The starting design was an antibody Fv directed at a PqqD family protein from unclassified Elusimicrobiota. It sat across the target's strands, with one VL loop reaching over to the neighbouring helices.

Target: MPGAEAVTWRKTGDEAVILNLETSEYYSANETGTFIWEQLNAGRKAGRIAAALAEEYGIPSEQAQRDTQAFLADLARLKIIGPEALK

Starting design: VH: EVQLVQSGAEVKKPGASVKVSCKASGYTSDFYIMHWVRQAPGQGLEWIGGIFPEKAYTYYRRKFQGRVTMTADTSTSTVYMELSSLRSEDTAVYYCARIDLLATPGRHALAYWGQGTLVTVSS VL: DVQVTQSPSSLSASVGDRVTITCRSSQSVSSRFFRILLSWYLHKPGKAPQLLIYDASKRASGVPDRFSGSGSGTDFTLTISSLQPEDFATYYCLQQRGFILTFGQGTKVEIK

Modelled complex:
């Protein structure tokens, strides 16, 4: 994972704005991405994040797992998180 | 409501430097990016660079790397852009423009612009 | 590096005409988890640029509903459904990739 100085973020409404100062990029995550992001920053692993997503939005467990893994893969590709968070 | 007020017009000789200020009023958020954009006569809008004051982070367009410095004074809500080694092609109107990363709508667009500062470089 | 190309570079139109301006990016801006950072601006001589459209399709506050934006991926469009006298100006699209801003070269809309 990048260090705290490299990644900074704030939430407004249902959306997180995430800045990666190592790559000079920033992103505005939608509602789903923001929920997953907050769970990740609370220290949860992918399986528990997917369970929380399914419960929060009332969606099938399999879909929540796909959405969680897809978002985490995006974060890893963007160098916002390390590959360890994918597991 | 955010207002951006820039310093006044400047006339400079080639080789000199210019420092333009941009002061924000009516707004106190520290989660924003201030960009600088110029328009030379007969030309389109040209991005110069930006500053994220919370982390004193700057990023400059490569064309200006080595000639531009952006700084911020958070106690006065003012950002500065200094351009050195001026040439006649640097004659332009210079704008500060703000992206408020937390404001809605337009949080990721240049919703707030300064009035512009004409910099004229002539021998 | 991202390149952004507007079309046309200029056009002549009459009050009441429908005007369409396109913006093409060399890199896709689509994402299912992140907002599209493409915006449109109006610029008149002697005035600061004015935000018209943000997030590709959303009108900024106070912008009349005759202005609309659409598109995704690499192709974006600004439409003025019925041109008014105050709409003769130069229009710019802007793609933001993090801190990097890339303006299109501009489209000047002139009275016919």

Numbering is sequential along each chain. Binder residues carry VH or VL, and the rest are the target's. Every structure and binding outcome here was predicted by computer, and none was measured.

On one side, VH F31 and VH L101 covered V17 and L19. In the middle, VH R107 and VL R35 both paired with E15, and VL R97 with E25. On the far side, VL F33 and VL F34 met F71, while the VL backbone hydrogen-bonded to the backbone of S24, S28 and N30.

## Variant 1

With VH F31W and VL Q96N, recognition of the target was predicted to improve. The larger tryptophan kept the phenylalanine's contacts with W9, R10, V17 and L19 and also reached T8, while the shorter amide still hydrogen-bonded to Y26. Broader coverage may have helped, though the mutations came as a pair. Both were carried forward.

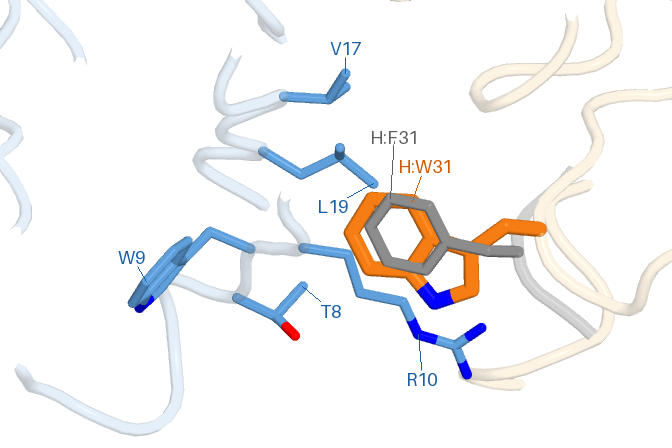
VH F31W, with the old side chain gray, the new one orange, and target T8, W9, R10, V17 and L19 blue. Dashes in these pictures mark polar contacts in a single prediction; the text counts only contacts that most of the models share.

## Variant 2

For VH L101F, VH R107H and VL F34I, binding probably deteriorated. VL F34 had touched Y27, A29, F71 and L78, but isoleucine reached only Y27. Histidine lost the salt bridge to E15, while VH F101 kept leucine's partners. Either loss could have mattered, and we leave this variant behind.

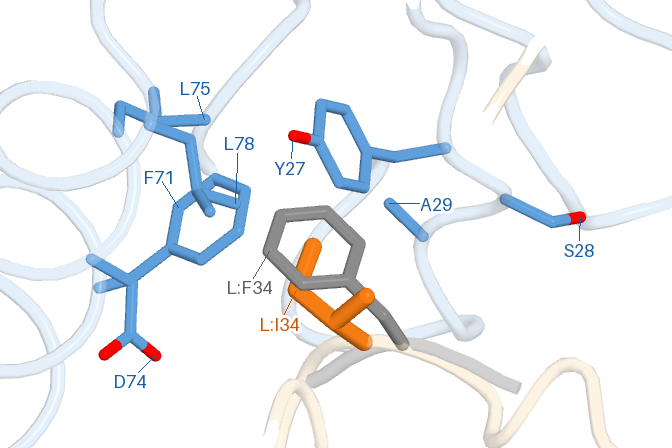
VL F34I with target Y27, A29, F71 and L78.

## Variant 3

Against the best design so far, the predicted outcome for VH Y57F, VH L101D and VL F33V was a large loss. Aspartate left V17, L19 and Y26, a largely nonpolar patch ill suited to a charge. Valine gave up the helix contacts and the backbone bond to N30, and VH F57 lacked tyrosine's hydrogen bonds.

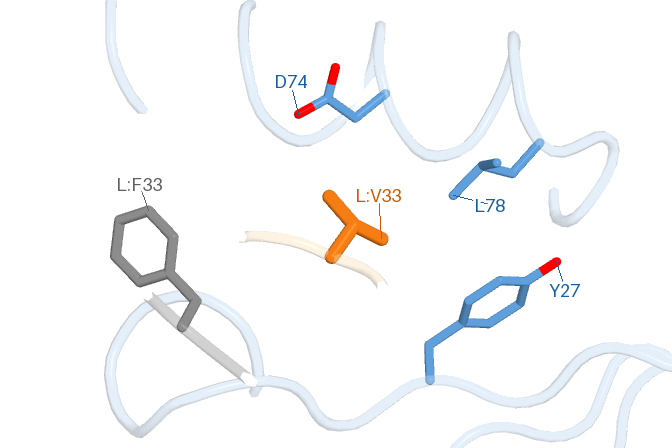
VL F33V near target Y27, D74 and L78, with the old binder laid onto the new pose.

## Variant 4

For VH W31F and VL F33Y, computed binding was far lower. The reverted residue no longer reached T8. Tyrosine held N30 and F71 but lost T32, G33, D67 and A70, perhaps because its hydroxyl was hard to fit against the helices.

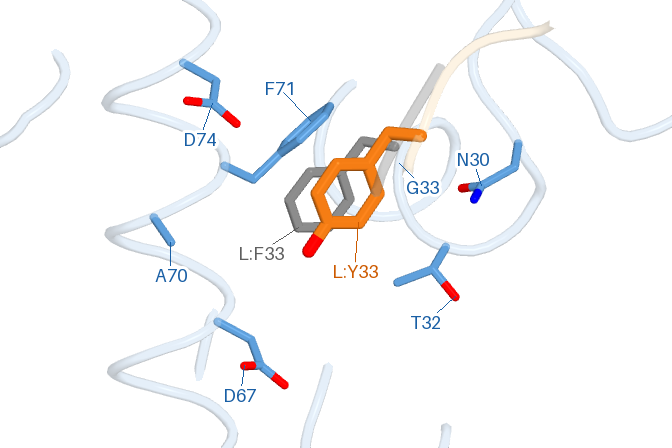
VL F33Y with target N30, T32, G33, D67, A70 and F71.

## Variant 5

Next VH Y57F was modelled alone, and it appeared to leave binding about the same. Hydrogen bonds to S24 and the L21 backbone vanished, but the ring still lay against both residues. The hydroxyl therefore seemed dispensable. As with every tie, the best design so far stayed in place.

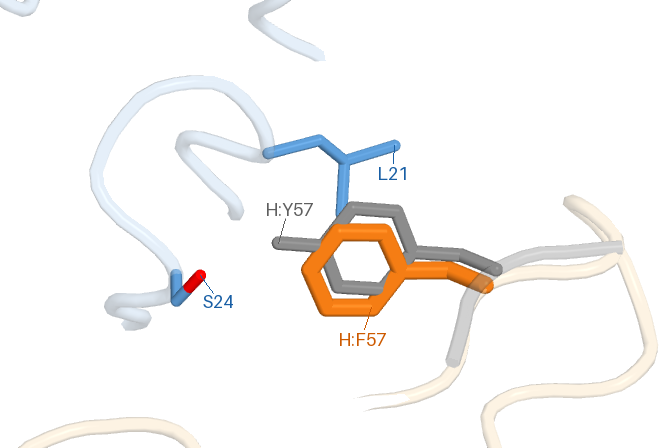
VH Y57F beside target L21 and S24.

## Variant 6

With VH E54Y, recognition was expected to continue much as before. Glutamate had only grazed R10 in the best design so far, whereas tyrosine rested on it and made a hydrogen bond. So an added contact, we see, need not bring a gain.

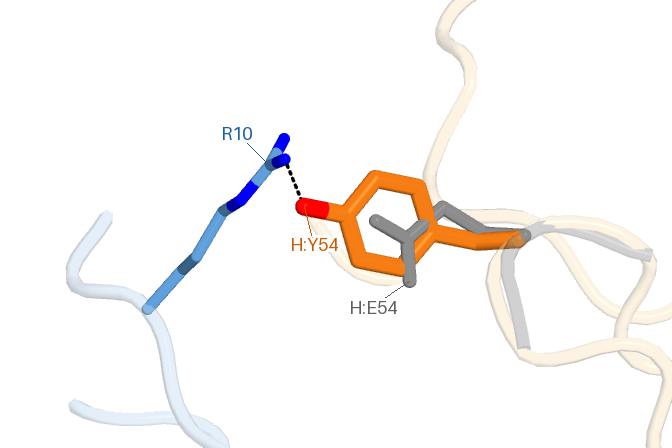
VH E54Y beside target R10.

## Variant 7

For VH I33V and VL N96Q, predicted binding persisted essentially unchanged. The smaller valine drew back from Y26, and either amide could hydrogen-bond to it. This hinted that the tryptophan had mattered more in the first variant, without isolating it.

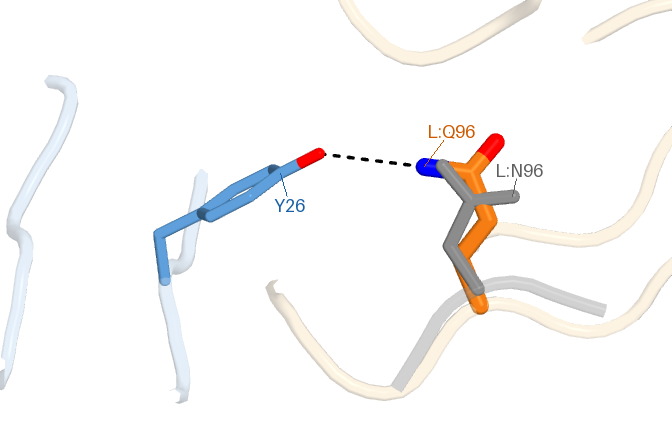
VL N96Q beside target Y26.

## Variant 8

The computed outcome for VH D30P and VL R97K was a wash. Lysine preserved the positive charge and the salt bridge to E25. Proline removed a salt bridge to R10, suggesting that this pairing contributed little.

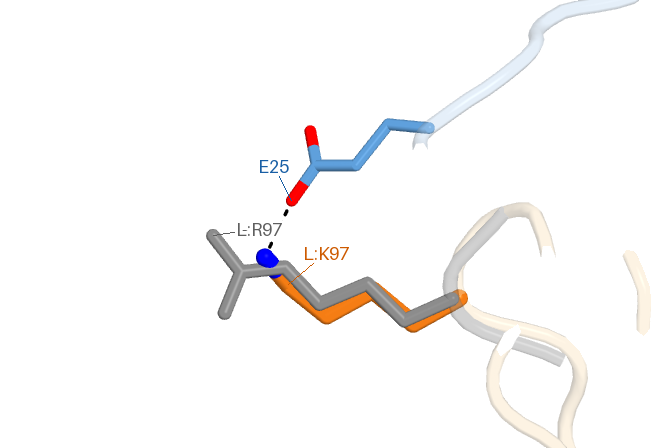
VL R97K beside target E25.

## Variant 9

For VL R35S, predicted binding was higher, and the mutation was kept. Serine gave up the salt bridge to E15 and the packing against E15 and S28, retaining only the backbone bond to S28. The contacts alone do not explain the gain. Possibly a bulky arginine cost more than it returned when VH R107 already paired with E15.

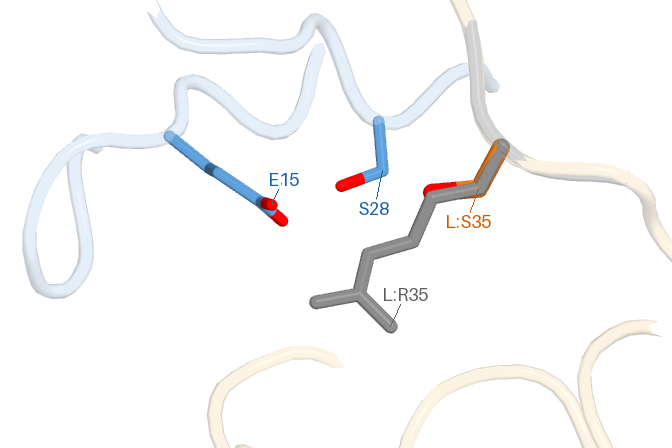
VL R35S with target E15 and S28.

## Variant 10

VH L101F and VL F33Y were modelled together and appeared to impair binding. VH F101 covered the same patch as leucine, but its neighbour VH L102 lost R10 and T12, as though the ring had displaced the loop. Tyrosine traded packing against D67 for a hydrogen bond to its backbone. Neither mutation was kept.

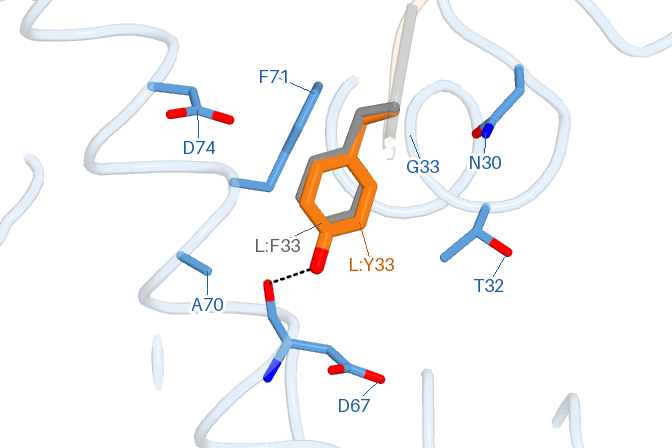
VL F33Y with target N30, D67, A70 and F71.

## Variant 11

With VH Y57F, VL S35N and VL I100P, recognition was predicted to improve. Asparagine kept the backbone bond to S28 and added hydrogen bonds to E15 and S28. Proline made no lasting contact, but may have shaped its loop, where VL R97 gained a backbone bond to Y26. VH Y57F again shed its hydrogen bonds and had been neutral alone, so the gain plausibly came from the VL pair. All three were carried forward.

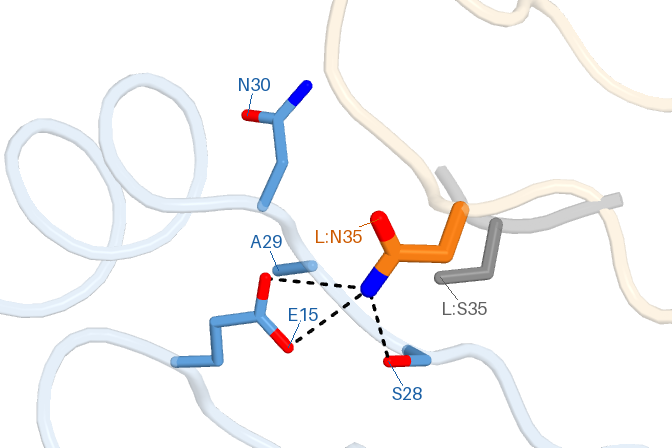
VL S35N with target E15, S28, A29 and N30.

## Variant 12

For VL R32K, modelled binding stayed about level. Lysine reproduced arginine's salt bridge to D67 and its backbone hydrogen bond to N30, so either positive side chain seemed to serve.

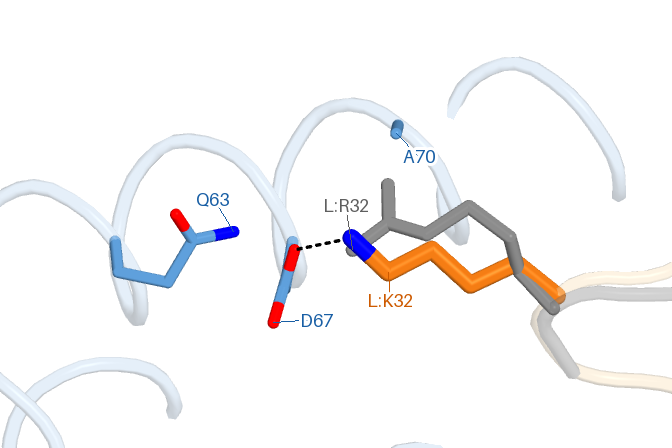
VL R32K near target Q63, D67 and A70.

## Variant 13

Compared with the best design so far, VH I33T, VH K55L and VL L37Y gave a predicted loss. Both replaced aliphatic residues had leaned on Y26, and neither threonine nor tyrosine held that contact. Leucine lost lysine's hydrogen bond to T8 and scarcely reached L21. The cost could not be assigned to one mutation.

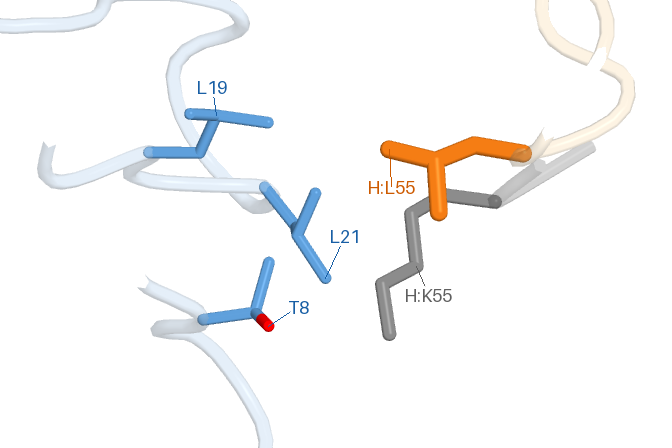
VH K55L with target T8, L19 and L21.

## Variant 14

For VH Y59H, VH R107V and VL F33M, computed binding was lower. Histidine added a hydrogen bond to S24, and methionine kept most of the helix contacts, losing A70. Valine lost both T12 and the salt bridge to E15, making it a likely, though unproven, contributor.

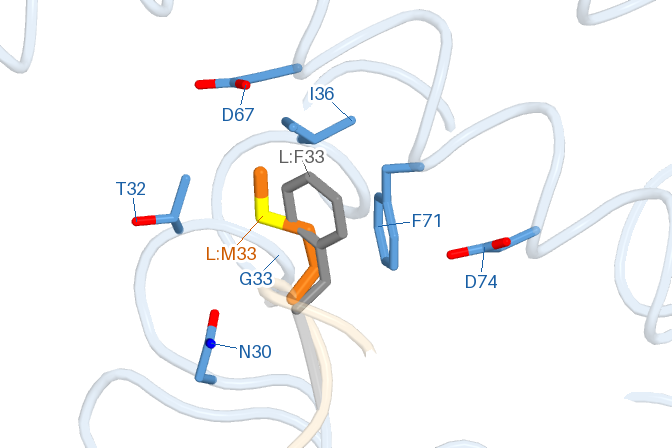
VL F33M with target N30, T32, G33, I36, D67 and F71.

## Variant 15

Modelling VH F57Y, VH T104S and VL N35R appeared to leave binding largely unaffected. Tyrosine regained its hydrogen bond to S24, serine stayed off the target as threonine had, and arginine restored a salt bridge to E15. Arginine's earlier disadvantage may thus have depended on its surroundings, or been offset here.

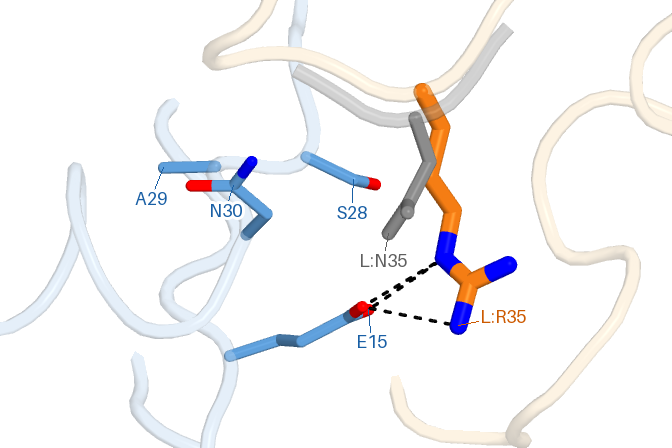
VL N35R with target E15, S28, A29 and N30.

## Variant 16

With VH W31S, VH L102Y and VL F99P, recognition was expected to deteriorate. Serine abandoned the whole surface that tryptophan had covered. Tyrosine touched R10 and V17 but lost the backbone bond to T12. Proline, which has no backbone NH to donate, lost the backbone bond to S24.

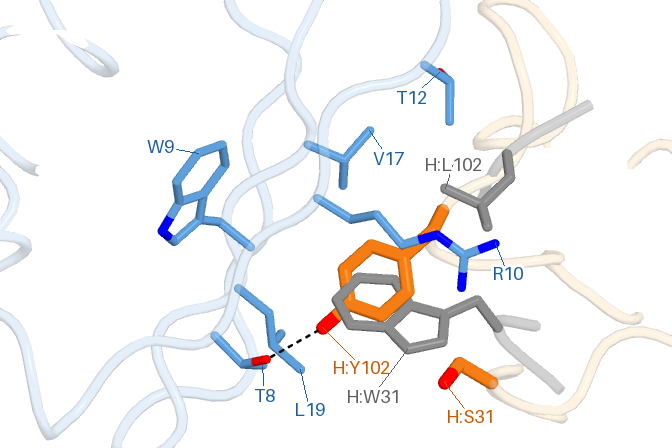
VH L102Y and VH W31S with target T8, W9, R10, T12, V17 and L19.

## Variant 17

For VL S30K, VL N35D and VL F99H, predicted binding deteriorated sharply. Aspartate put a negative charge beside E15 and lost the bonds to S28. Histidine shifted the backbone pairing from S24 to T23, while lysine merely brushed R77, as serine had D74. Charge repulsion and the shifted pairing were both plausible causes.

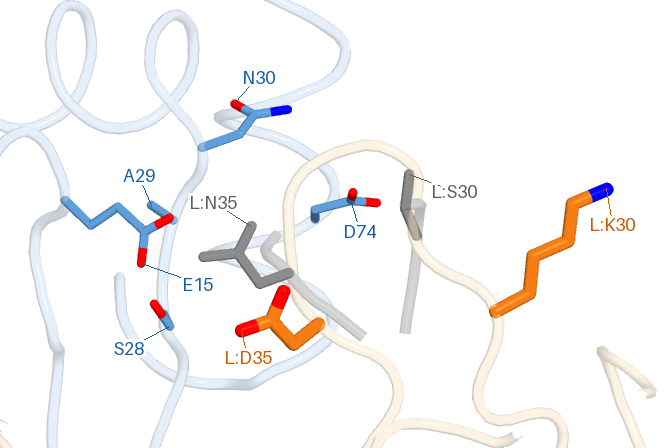
VL N35D and VL S30K with target E15, S28, N30 and D74.

## The final design and what the target wants

The best design overall was variant 11, predicted to bind far better than the start. It carried VH F31W, VH Y57F, VL R35N, VL Q96N and VL I100P.

Final design: VH: EVQLVQSGAEVKKPGASVKVSCKASGYTSDWYIMHWVRQAPGQGLEWIGGIFPEKAFTYYRRKFQGRVTMTADTSTSTVYMELSSLRSEDTAVYYCARIDLLATPGRHALAYWGQGTLVTVSS VL: DVQVTQSPSSLSASVGDRVTITCRSSQSVSSRFFNILLSWYLHKPGKAPQLLIYDASKRASGVPDRFSGSGSGTDFTLTISSLQPEDFATYYCLQNRGFPLTFGQGTKVEIK

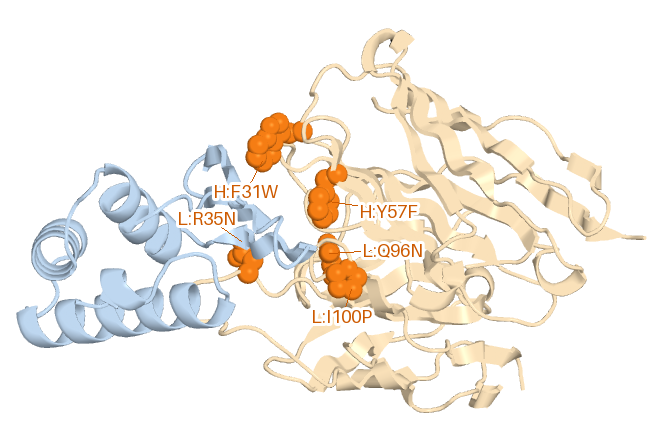
The final complex, with the target pale blue, the binder pale orange, and side chains that differ from the start as orange spheres.

So what should we take away? Remembering that most mutations came in groups, the predictions favor nonpolar anchors at both ends of the site. On the strands, that means tryptophan at VH 31 and leucine at VH 101, over V17 and L19. On the helices, it means phenylalanines at VL 33 and VL 34, around F71.

Between those anchors, they favor aliphatic side chains at VH 33 and VL 37 against Y26, positive charges at VH 107 and VL 97 facing E15 and E25, and intact backbone bonds to S24, Y26, S28 and N30. A small, neutral polar residue suits VL 35, although arginine was tolerated in one setting. There is latitude for either tested ring at VH 57, and for lysine or arginine at VL 32.

The predictions argue against shrinking the anchors, adding a hydroxyl at VL 33, placing a ring or an acid at VH 101, or bringing a negative charge up to E15.